Student: The target is Mini-ribonuclease 3 from Paenibacillus sp. SGZ-1009.

Target sequence: MTSSDPEQPLMWFPFALSRPLEQMPPLALAYIGDAIHEVAVRQYLLSGKNLRPNYLHRLSTSYVSAGAQAKMLLYLEPQLTEEEASMTRQGRNAKSGTVPKNASVLDYRYATAWECLLGYLYYKGHQQRLLELITAGIQHLEQPPKP

Starting minibinder sequence: SRRIRRYRRRINRALRRAVRNNDEARILRLMREFARFFRDMHREVKRRADNGDDPDDVMEMYLELYDALFAAMDELPREDRQLFLRRVQAEIAQ

Structure prediction before any mutation:
Amino acid sequence: MTSSDPEQPLMWFPFALSRPLEQMPPLALAYIGDAIHEVAVRQYLLSGKNLRPNYLHRLSTSYVSAGAQAKMLLYLEPQLTEEEASMTRQGRNAKSGTVPKNASVLDYRYATAWECLLGYLYYKGHQQRLLELITAGIQHLEQPPKP
Amino acid sequence: SRRIRRYRRRINRALRRAVRNNDEARILRLMREFARFFRDMHREVKRRADNGDDPDDVMEMYLELYDALFAAMDELPREDRQLFLRRVQAEIAQ
């Protein structure tokens, strides 16, 4: 299978990285991973029956918070390959100039690790793995659907 | 903080040796020692914040403390890391 295969959905949009993936800073991978996580959560919530804006907003914050992302990563961590675990360590150990005031240092660092892993898998082209991890993580946070 | 950075170097060296030697009893002892150190420093940082110390200095201490935690975790076999993290969390929840 080559990169020209139309059945390989590696990228949502045609914008290449400015440097090789292995040279991307972990925080840059977390940057895109934050968006990937957000899209996944929103798509999940729209698959439910309650589409009221207040409900969607409230439930979304409980799935996209640093604490929620930390819980997902901690749950999934034993199931990660060594390559994936390495990426989470790099994200967790990366230092930013600020820490969000509404998150503990632990939660923030694990959320960054989670987002770093998502960004990595996205650009690495491991789409099925990315979907498996996100789906399992969302299912762990809350058992959808609850009638 | 110089105290946190000095302890980090000492405990990481001890952990690395214990893991290399497959000395499970020593690893568990060091994990407990670290958890108590982490608890004590976490309380000290909170005390400084409550006393009105410079918020940037307080935040730096928090970040250094968690950096020490992650460095210690990275010295452990992968299968022991979550147990270690849970032990540390239990100590500060008291």
């Amino acid at each position: 299978m080559t990169s020209s295969d139309p059945e390989q959905p590696l990228m949502w949009f045609p914008f290449a990285l400015s440097r090789p993936l292995e040279q991307m800073p972990p925080l840059a991978l977390a940057y895109i991973g934050d968006a990937i996580h957000e899209v996944a959560v929103r798509q999940y919530l729209l698959s439910g029956k309650n589409l009221r804006p207040n409900y969607l907003h409230r439930l979304s914050t409980s799935y996209v918070s640093a604490g929620a992302q930390a819980k997902m990563l901690l749950y999934l961590e034993p199931q990660l390959t060594e390559e994936e675990a390495s990426m989470t360590r790099q994200g967790r150990n990366a230092k930013s100039g600020t820490v969000p005031k509404n998150a503990s240092v632990l939660d923030y660092r694990y959320a960054t690790a989670w987002e770093c892993l998502l960004g990595y898998l996205y650009y690495k082209g491991h789409q099925q793995r990315l979907l498996e991890l996100i789906t399992a993580g969302i299912q762990h946070l809350e058992q959808p659907p609850k009638p | 903080s110089r105290r946190i950075r000095r302890y980090r170097r000492r405990i990481n060296r001890a952990l690395r040796r214990a893991v290399r030697n497959n000395d499970e009893a020593r690893i568990l002892r060091l994990m407990r020692e670290f958890a108590r150190f982490f608890r004590d420093m976490h309380r000290e940082v909170k005390r400084r914040a409550d006393n009105g110390d410079d918020p940037d200095d307080v935040m730096e201490m928090y970040l250094e403390l968690y950096d020490a935690l992650f460095a210690a975790m990275d010295e452990l076999p992968r299968e022991d890391r979550q147990l270690f993290l849970r032990r540390v969390q239990a100590e500060i929840a008291q």

Every structure here is predicted, and every effect comes from comparing modelled interfaces rather than from measurement.

I'm thinking about M59Y/D74E for the binder. In helix 3, Met59 rests against the target's Val99, while Asp74 forms a salt bridge with the target's Arg92 and a hydrogen bond to its Asn93. Worth it?

Tutor: Probably not; binding is predicted to fall sharply. The binder has no reliable placement on the target, so there are no new contacts to interpret. Both side chains grow and either might fit poorly, but their effects can't be separated. The starting sequence remains the working design.

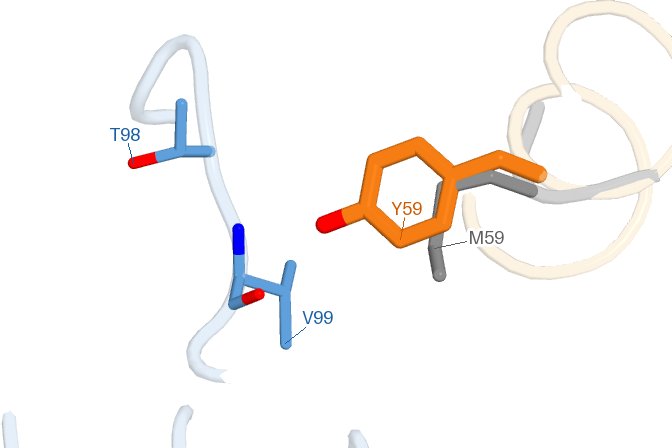
M59Y overlaid on the earlier design's pose near target Thr98 and Val99, with the old side chain gray, the new one orange and target residues blue. Dashes in these pictures mark polar contacts in a single prediction; the description keeps to bonds found in a majority of the models.

Student: Pro55, also in binder helix 3, has no consistent contact with the target. Should P55D be avoided?

Tutor: No, it boosts predicted binding, and it enters the working design. Asp55 only grazes the target's Lys101, though a negative charge near that loop lysine plausibly helps. Elsewhere, target Glu77 trades a hydrogen bond with binder Gln82 for a salt bridge with binder Arg78.

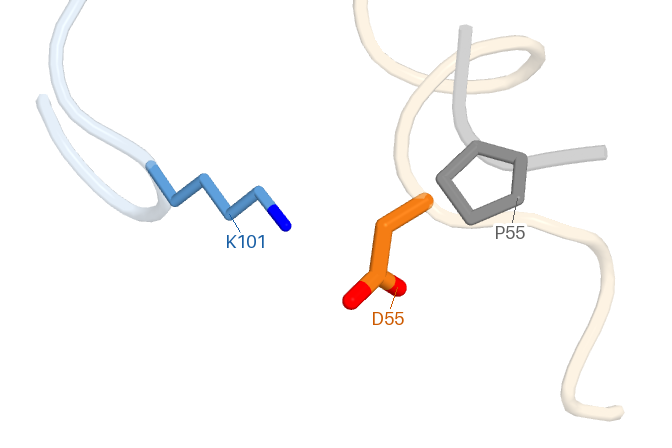
P55D beside the target's Lys101.

Student: The binder's Met73 just brushes the target's Arg92 and Tyr110. Would M73Q disrupt binding?

Tutor: Yes, binding is expected to weaken, so Met73 stays. Glutamine makes hydrogen bonds to both target residues, but these may not repay the cost of taking a polar amide out of water.

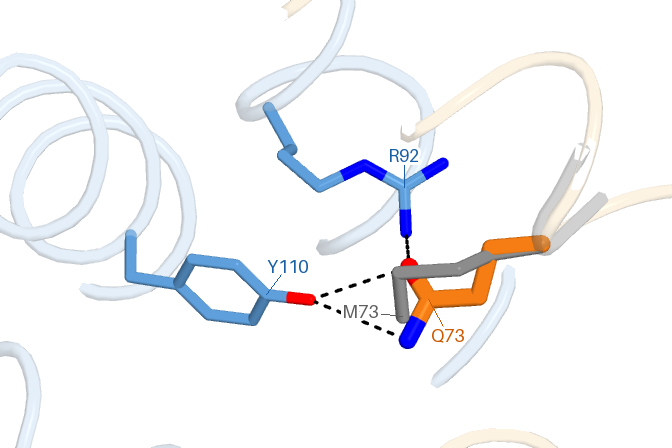
M73Q with target Arg92 and Tyr110.

Student: Binder Leu63 lies against the target's Val105, and binder Phe70 nestles among the target's Arg92, Leu106, Arg109 and Tyr110. Is L63A/F70H worth making?

Tutor: Probably not; a large loss of binding is predicted, and no convincing complex emerges. Alanine removes most of a hydrophobic side chain, and histidine brings a smaller, more polar ring. Lost nonpolar packing is a likely cause, though this design can't say which position matters more.

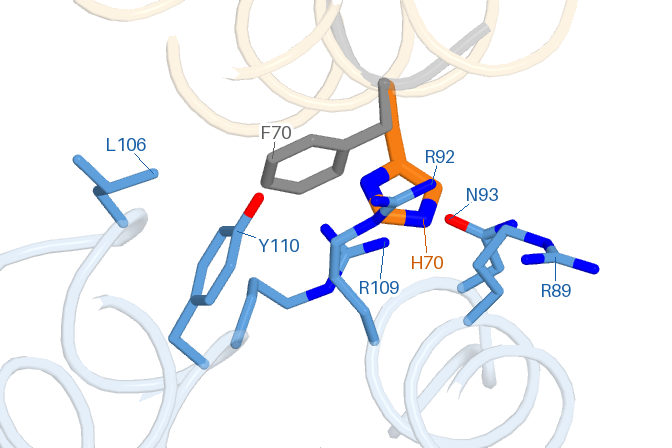
F70H superimposed on the earlier design's pose, among target residues including Arg92, Leu106, Arg109 and Tyr110.

Student: Should F70S be avoided? It changes only the binder residue in that same cluster.

Tutor: Yes, computed binding drops steeply, and again the binder finds no dependable position. Changing Phe70 alone is enough to do this. Serine is presumably too small and polar to cover the target's leucine, tyrosine and arginine stems.

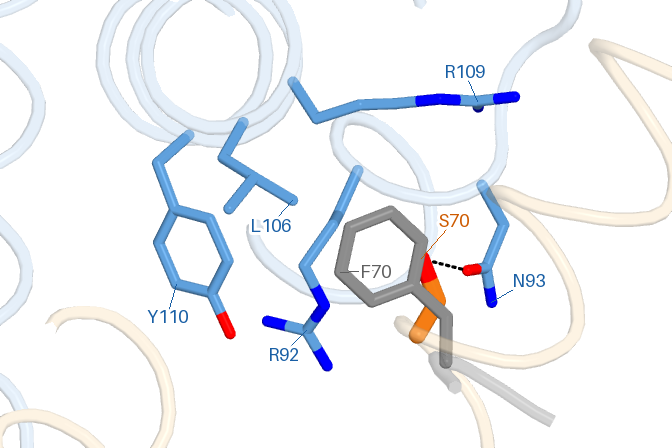
F70S facing target Arg92, Asn93, Leu106, Arg109 and Tyr110.

Student: In binder helix 4, Leu85 sits against the target's Leu106 and Tyr110. Would L85Q disrupt binding?

Tutor: Yes, the prediction is weaker binding, so leucine stays. Glutamine keeps those contacts and adds a hydrogen bond to Tyr110. In this version of the binder, that bond seems a poor exchange for a nonpolar side chain.

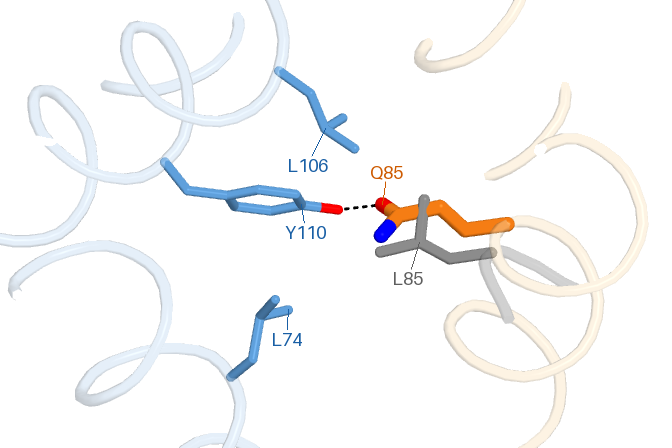
L85Q with target Leu74, Leu106 and Tyr110.

Student: What about M59Q/Y62R? Binder Met59 leans on the target's Val99, and binder Tyr62 hardly reaches the target's Val105. Worth it?

Tutor: Probably, yes. A gain in binding is predicted, and both substitutions join the working design. Gln59 hydrogen-bonds to the backbone of target Val99 and lies against Lys101. Arg62 hydrogen-bonds to the target backbone at Pro100, Lys101 and Ala103, and packs against Lys101 and Val105. Binder Asp56 also gains a salt bridge to Lys101, while binder Tyr66 loses contact with target Leu106. Loops often leave backbone groups free, so long hydrogen-bond donors may suit this one, but neither substitution can take the credit alone.

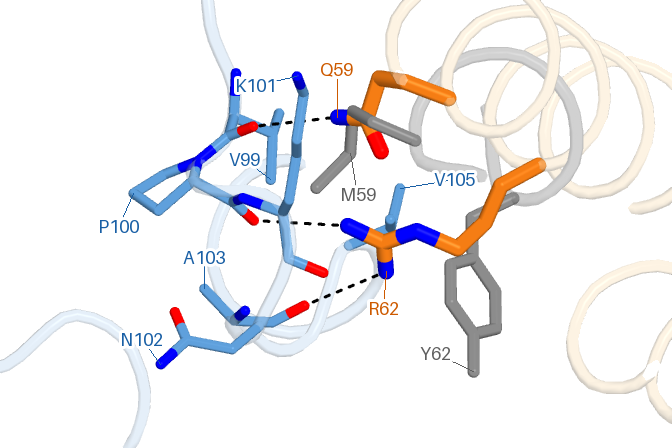
M59Q/Y62R along target Val99, Pro100, Lys101, Asn102, Ala103 and Val105.

Student: Should F70L be avoided? It replaces the binder's ring among target Arg92, Leu106, Arg109 and Tyr110 with another hydrophobic group.

Tutor: Yes, modelled binding drops a long way, and Phe70 is kept. Leucine still touches the arginines and Tyr110 but misses Leu106. Other contacts shift too, and binder Arg78 loses its salt bridge to target Glu77. Hydrophobicity alone appears insufficient; the site probably needs the breadth and flatness of the phenyl ring.

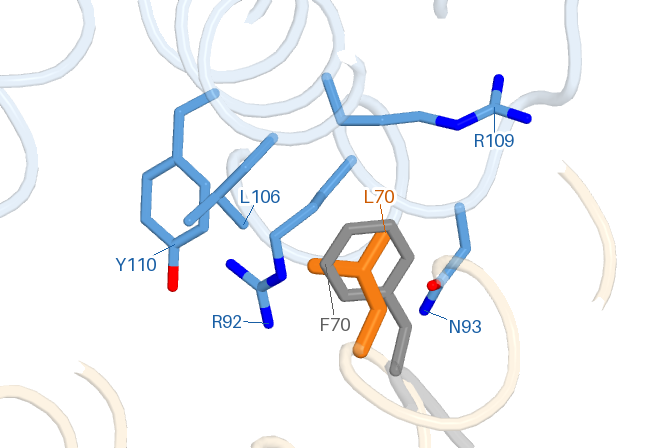
F70L amid target Arg92, Asn93, Leu106, Arg109 and Tyr110.

Student: Arg81, in binder helix 4, sits close to the target's Arg89. Would R81E disrupt binding?

Tutor: No, it is predicted to enhance binding, and the working design takes it on. Glu81 forms a salt bridge with target Arg92, while binder Met73 settles against Arg92 and binder Leu85 against target Tyr110. The new acid does lie near the target's Glu77, but replacing arginine's repulsion with an attraction apparently outweighs that.

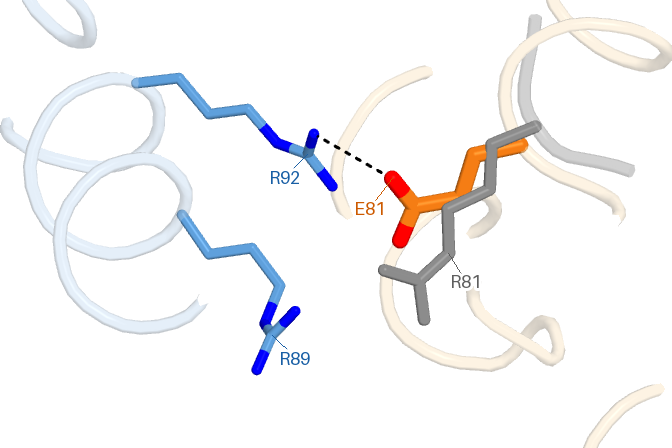
R81E near the target's Arg89 and Arg92.

Student: Binder Arg78 reaches widely across the target, with hydrogen bonds to the backbone of Glu77 and Leu80, salt bridges to Glu77 and Glu82, and packing against Ala85. Is R78K worth it?

Tutor: Probably not; binding is predicted to fall. Lysine keeps the Leu80 bond and the Ala85 contact, but loses the salt bridges and the Glu77 backbone bond. The charge is unchanged, so the likely difference is arginine's broad guanidinium group, which can engage several partners at once.

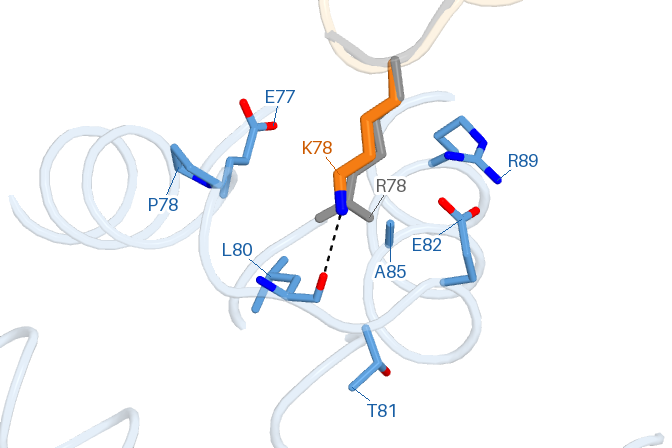
R78K with target residues including Glu77, Leu80, Glu82 and Ala85.

Student: Binder Gln59 now bonds to the backbone of target Val99 and rests on Lys101. Should Q59H be avoided?

Tutor: Not necessarily; it's predicted to be about neutral. Histidine preserves both interactions and adds packing against Val99, which suggests that either polar side chain can serve this loop. With no clear gain, the working design keeps Gln59.

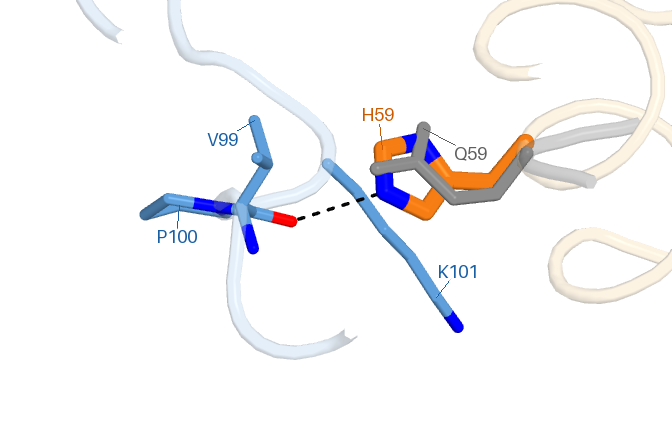
Q59H beside target Val99, Pro100 and Lys101.

Student: In the current working design, Leu85 touches the target's Leu74, Leu106 and Tyr110. Would L85Q disrupt binding in this setting?

Tutor: No, predicted binding looks largely undisturbed, though Leu85 is retained. Glutamine touches only Leu106, and binder Met73 comes away from target Arg92. These contacts don't explain why the earlier penalty disappears. The substitutions adopted since may make the binder less reliant on this position.

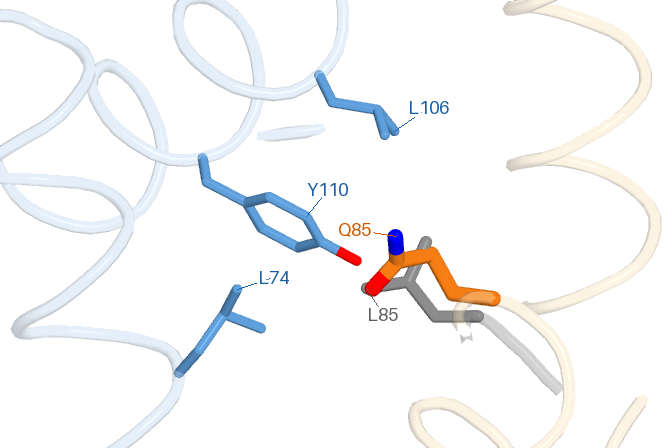
L85Q in the later design, with target Leu74, Leu106 and Tyr110.

Student: I'm thinking about D67R/R78K. Binder Asp67 forms salt bridges with target Lys95 and Arg109, and binder Arg78 holds the target's Glu77, Leu80, Glu82 and Ala85. Worth it?

Tutor: Probably not; binding is predicted to fall heavily, with no trustworthy bound arrangement. R78K alone is already unfavorable, but less so. The extra damage plausibly comes from placing a positive charge beside Lys95 and Arg109.

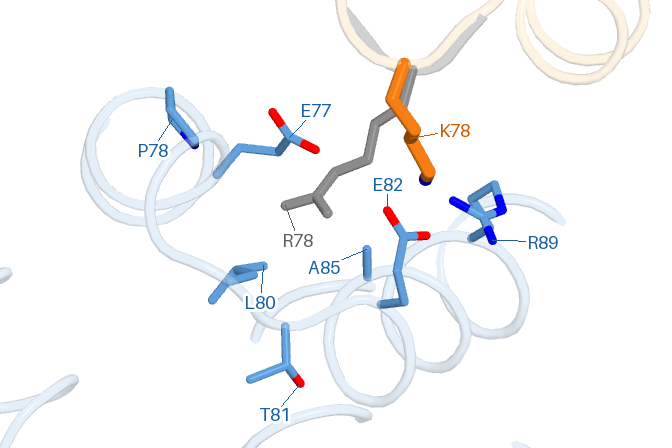
R78K laid onto the earlier design's pose, near target residues including Glu77, Leu80, Glu82 and Ala85.

Student: Should D55P/R78Y be avoided? Binder Asp55 by now packs against target Lys101 and forms a salt bridge with it, and binder Arg78 has that same network around target Glu77 and Glu82.

Tutor: Yes, binding is expected to drop. Proline still touches Lys101 but can't pair with its charge. Tyrosine lies against target Glu77 and Ala85 without arginine's polar bonds. New interactions with target Arg89 apparently fail to compensate, though the loss can't be divided between the substitutions.

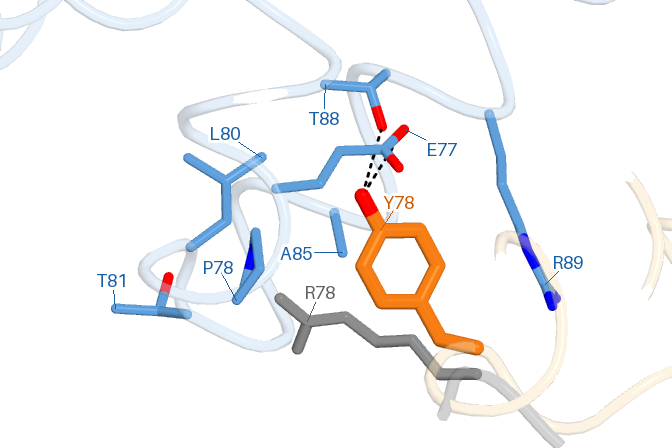
R78Y with target residues including Glu77, Leu80, Ala85 and Arg89.

Student: Binder Asp74 pairs with the target's Arg92 and hydrogen-bonds to its Asn93. Would D74R disrupt binding?

Tutor: Yes, modelled binding is weakened. Arg74 loses the salt bridge and only skims Asn93. Binder Met73 also leaves Arg92, and binder Arg78 ends up near the like-charged target Arg89. This basic patch probably has little use for another positive charge.

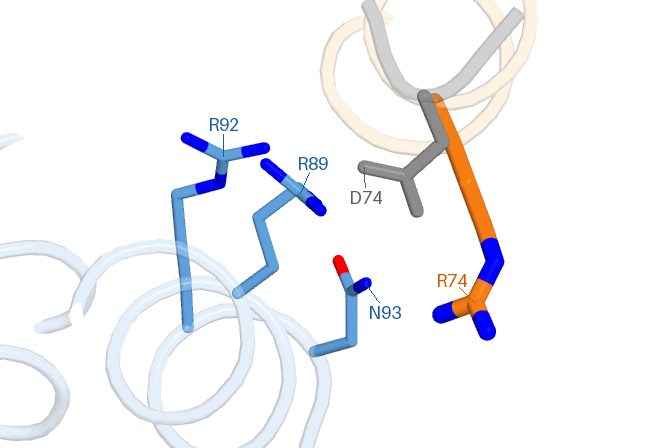
D74R opposite target Arg89, Arg92 and Asn93.

Student: Is L85Y worth making, where the binder's leucine meets target Leu74, Leu106 and Tyr110?

Tutor: Probably not; predicted binding falls sharply. Tyrosine touches the same residues, so the local contacts don't account for it. Its bulk may shift the binder, since Met73 loses its packing against target Arg92, as does the distant Asp55 against target Lys101.

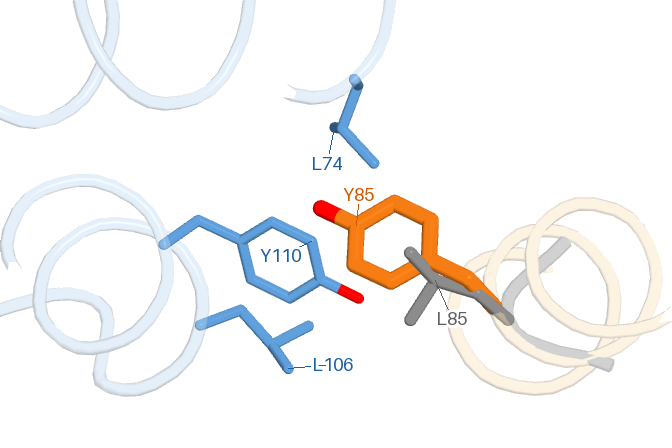
L85Y against target Leu74, Leu106 and Tyr110.

Student: Should F70M/M73F be avoided? It swaps binder Phe70, set among target Arg92, Leu106, Arg109 and Tyr110, with binder Met73, which rests on that Arg92.

Tutor: Yes, computed binding drops greatly, and the binder's placement becomes uncertain. The substitutions aren't separated here, but the result fits every other replacement of Phe70. A ring one helical turn away seems unable to stand in for it, and the working design is unchanged.

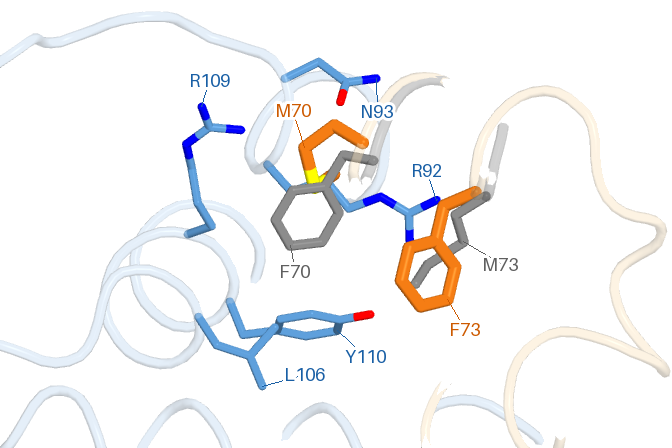
F70M/M73F overlaid on the earlier design's pose, with target Arg92, Asn93, Leu106, Arg109 and Tyr110.

Student: Which design comes out best overall?

Tutor: The one carrying P55D/M59Q/Y62R/R81E. It is predicted to bind far better than the starting design, and its interface is modelled with confidence.

Final sequence: SRRIRRYRRRINRALRRAVRNNDEARILRLMREFARFFRDMHREVKRRADNGDDDDDVQEMRLELYDALFAAMDELPREDEQLFLRRVQAEIAQ

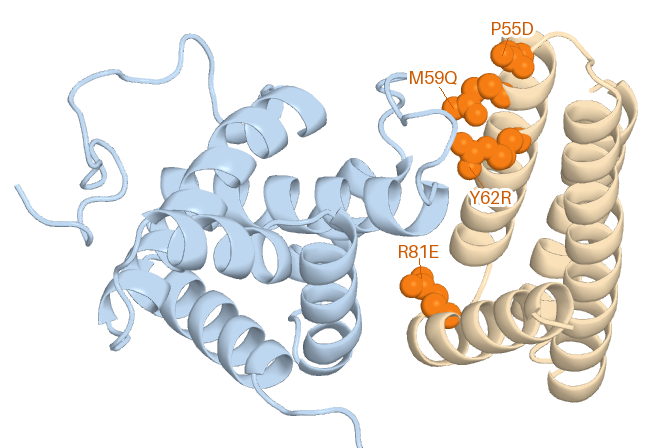
The whole final complex, with the target pale blue, the binder pale orange and side chains that differ from the start as orange spheres.

Student: So what does this target want from a binder?

Tutor: On binder helix 3, the predictions favor phenylalanine at 70, seated among the target's Arg92, Leu106, Arg109 and Tyr110. Around it they favor acids facing the target's basic residues: Asp67 toward Lys95 and Arg109, and Asp74 and helix 4's Glu81 toward Arg92. For the target loop around Lys101, they favor an acid at binder position 55 and donors that reach the loop's backbone, with glutamine or histidine at 59 alongside arginine at 62.

On helix 4, they favor arginine at 78 for the target's Glu77, Glu82 and nearby backbone. Binder position 85 suits a medium-sized side chain, with leucine the safer choice and glutamine tolerated only in the later design.

They argue against replacing the binder's Phe70, trading Arg78 for lysine, and placing arginine at 74, 81 or probably 67, tyrosine at 85 or glutamine at 73. An extra hydrogen bond is no guarantee of better predicted binding when it costs a nonpolar side chain.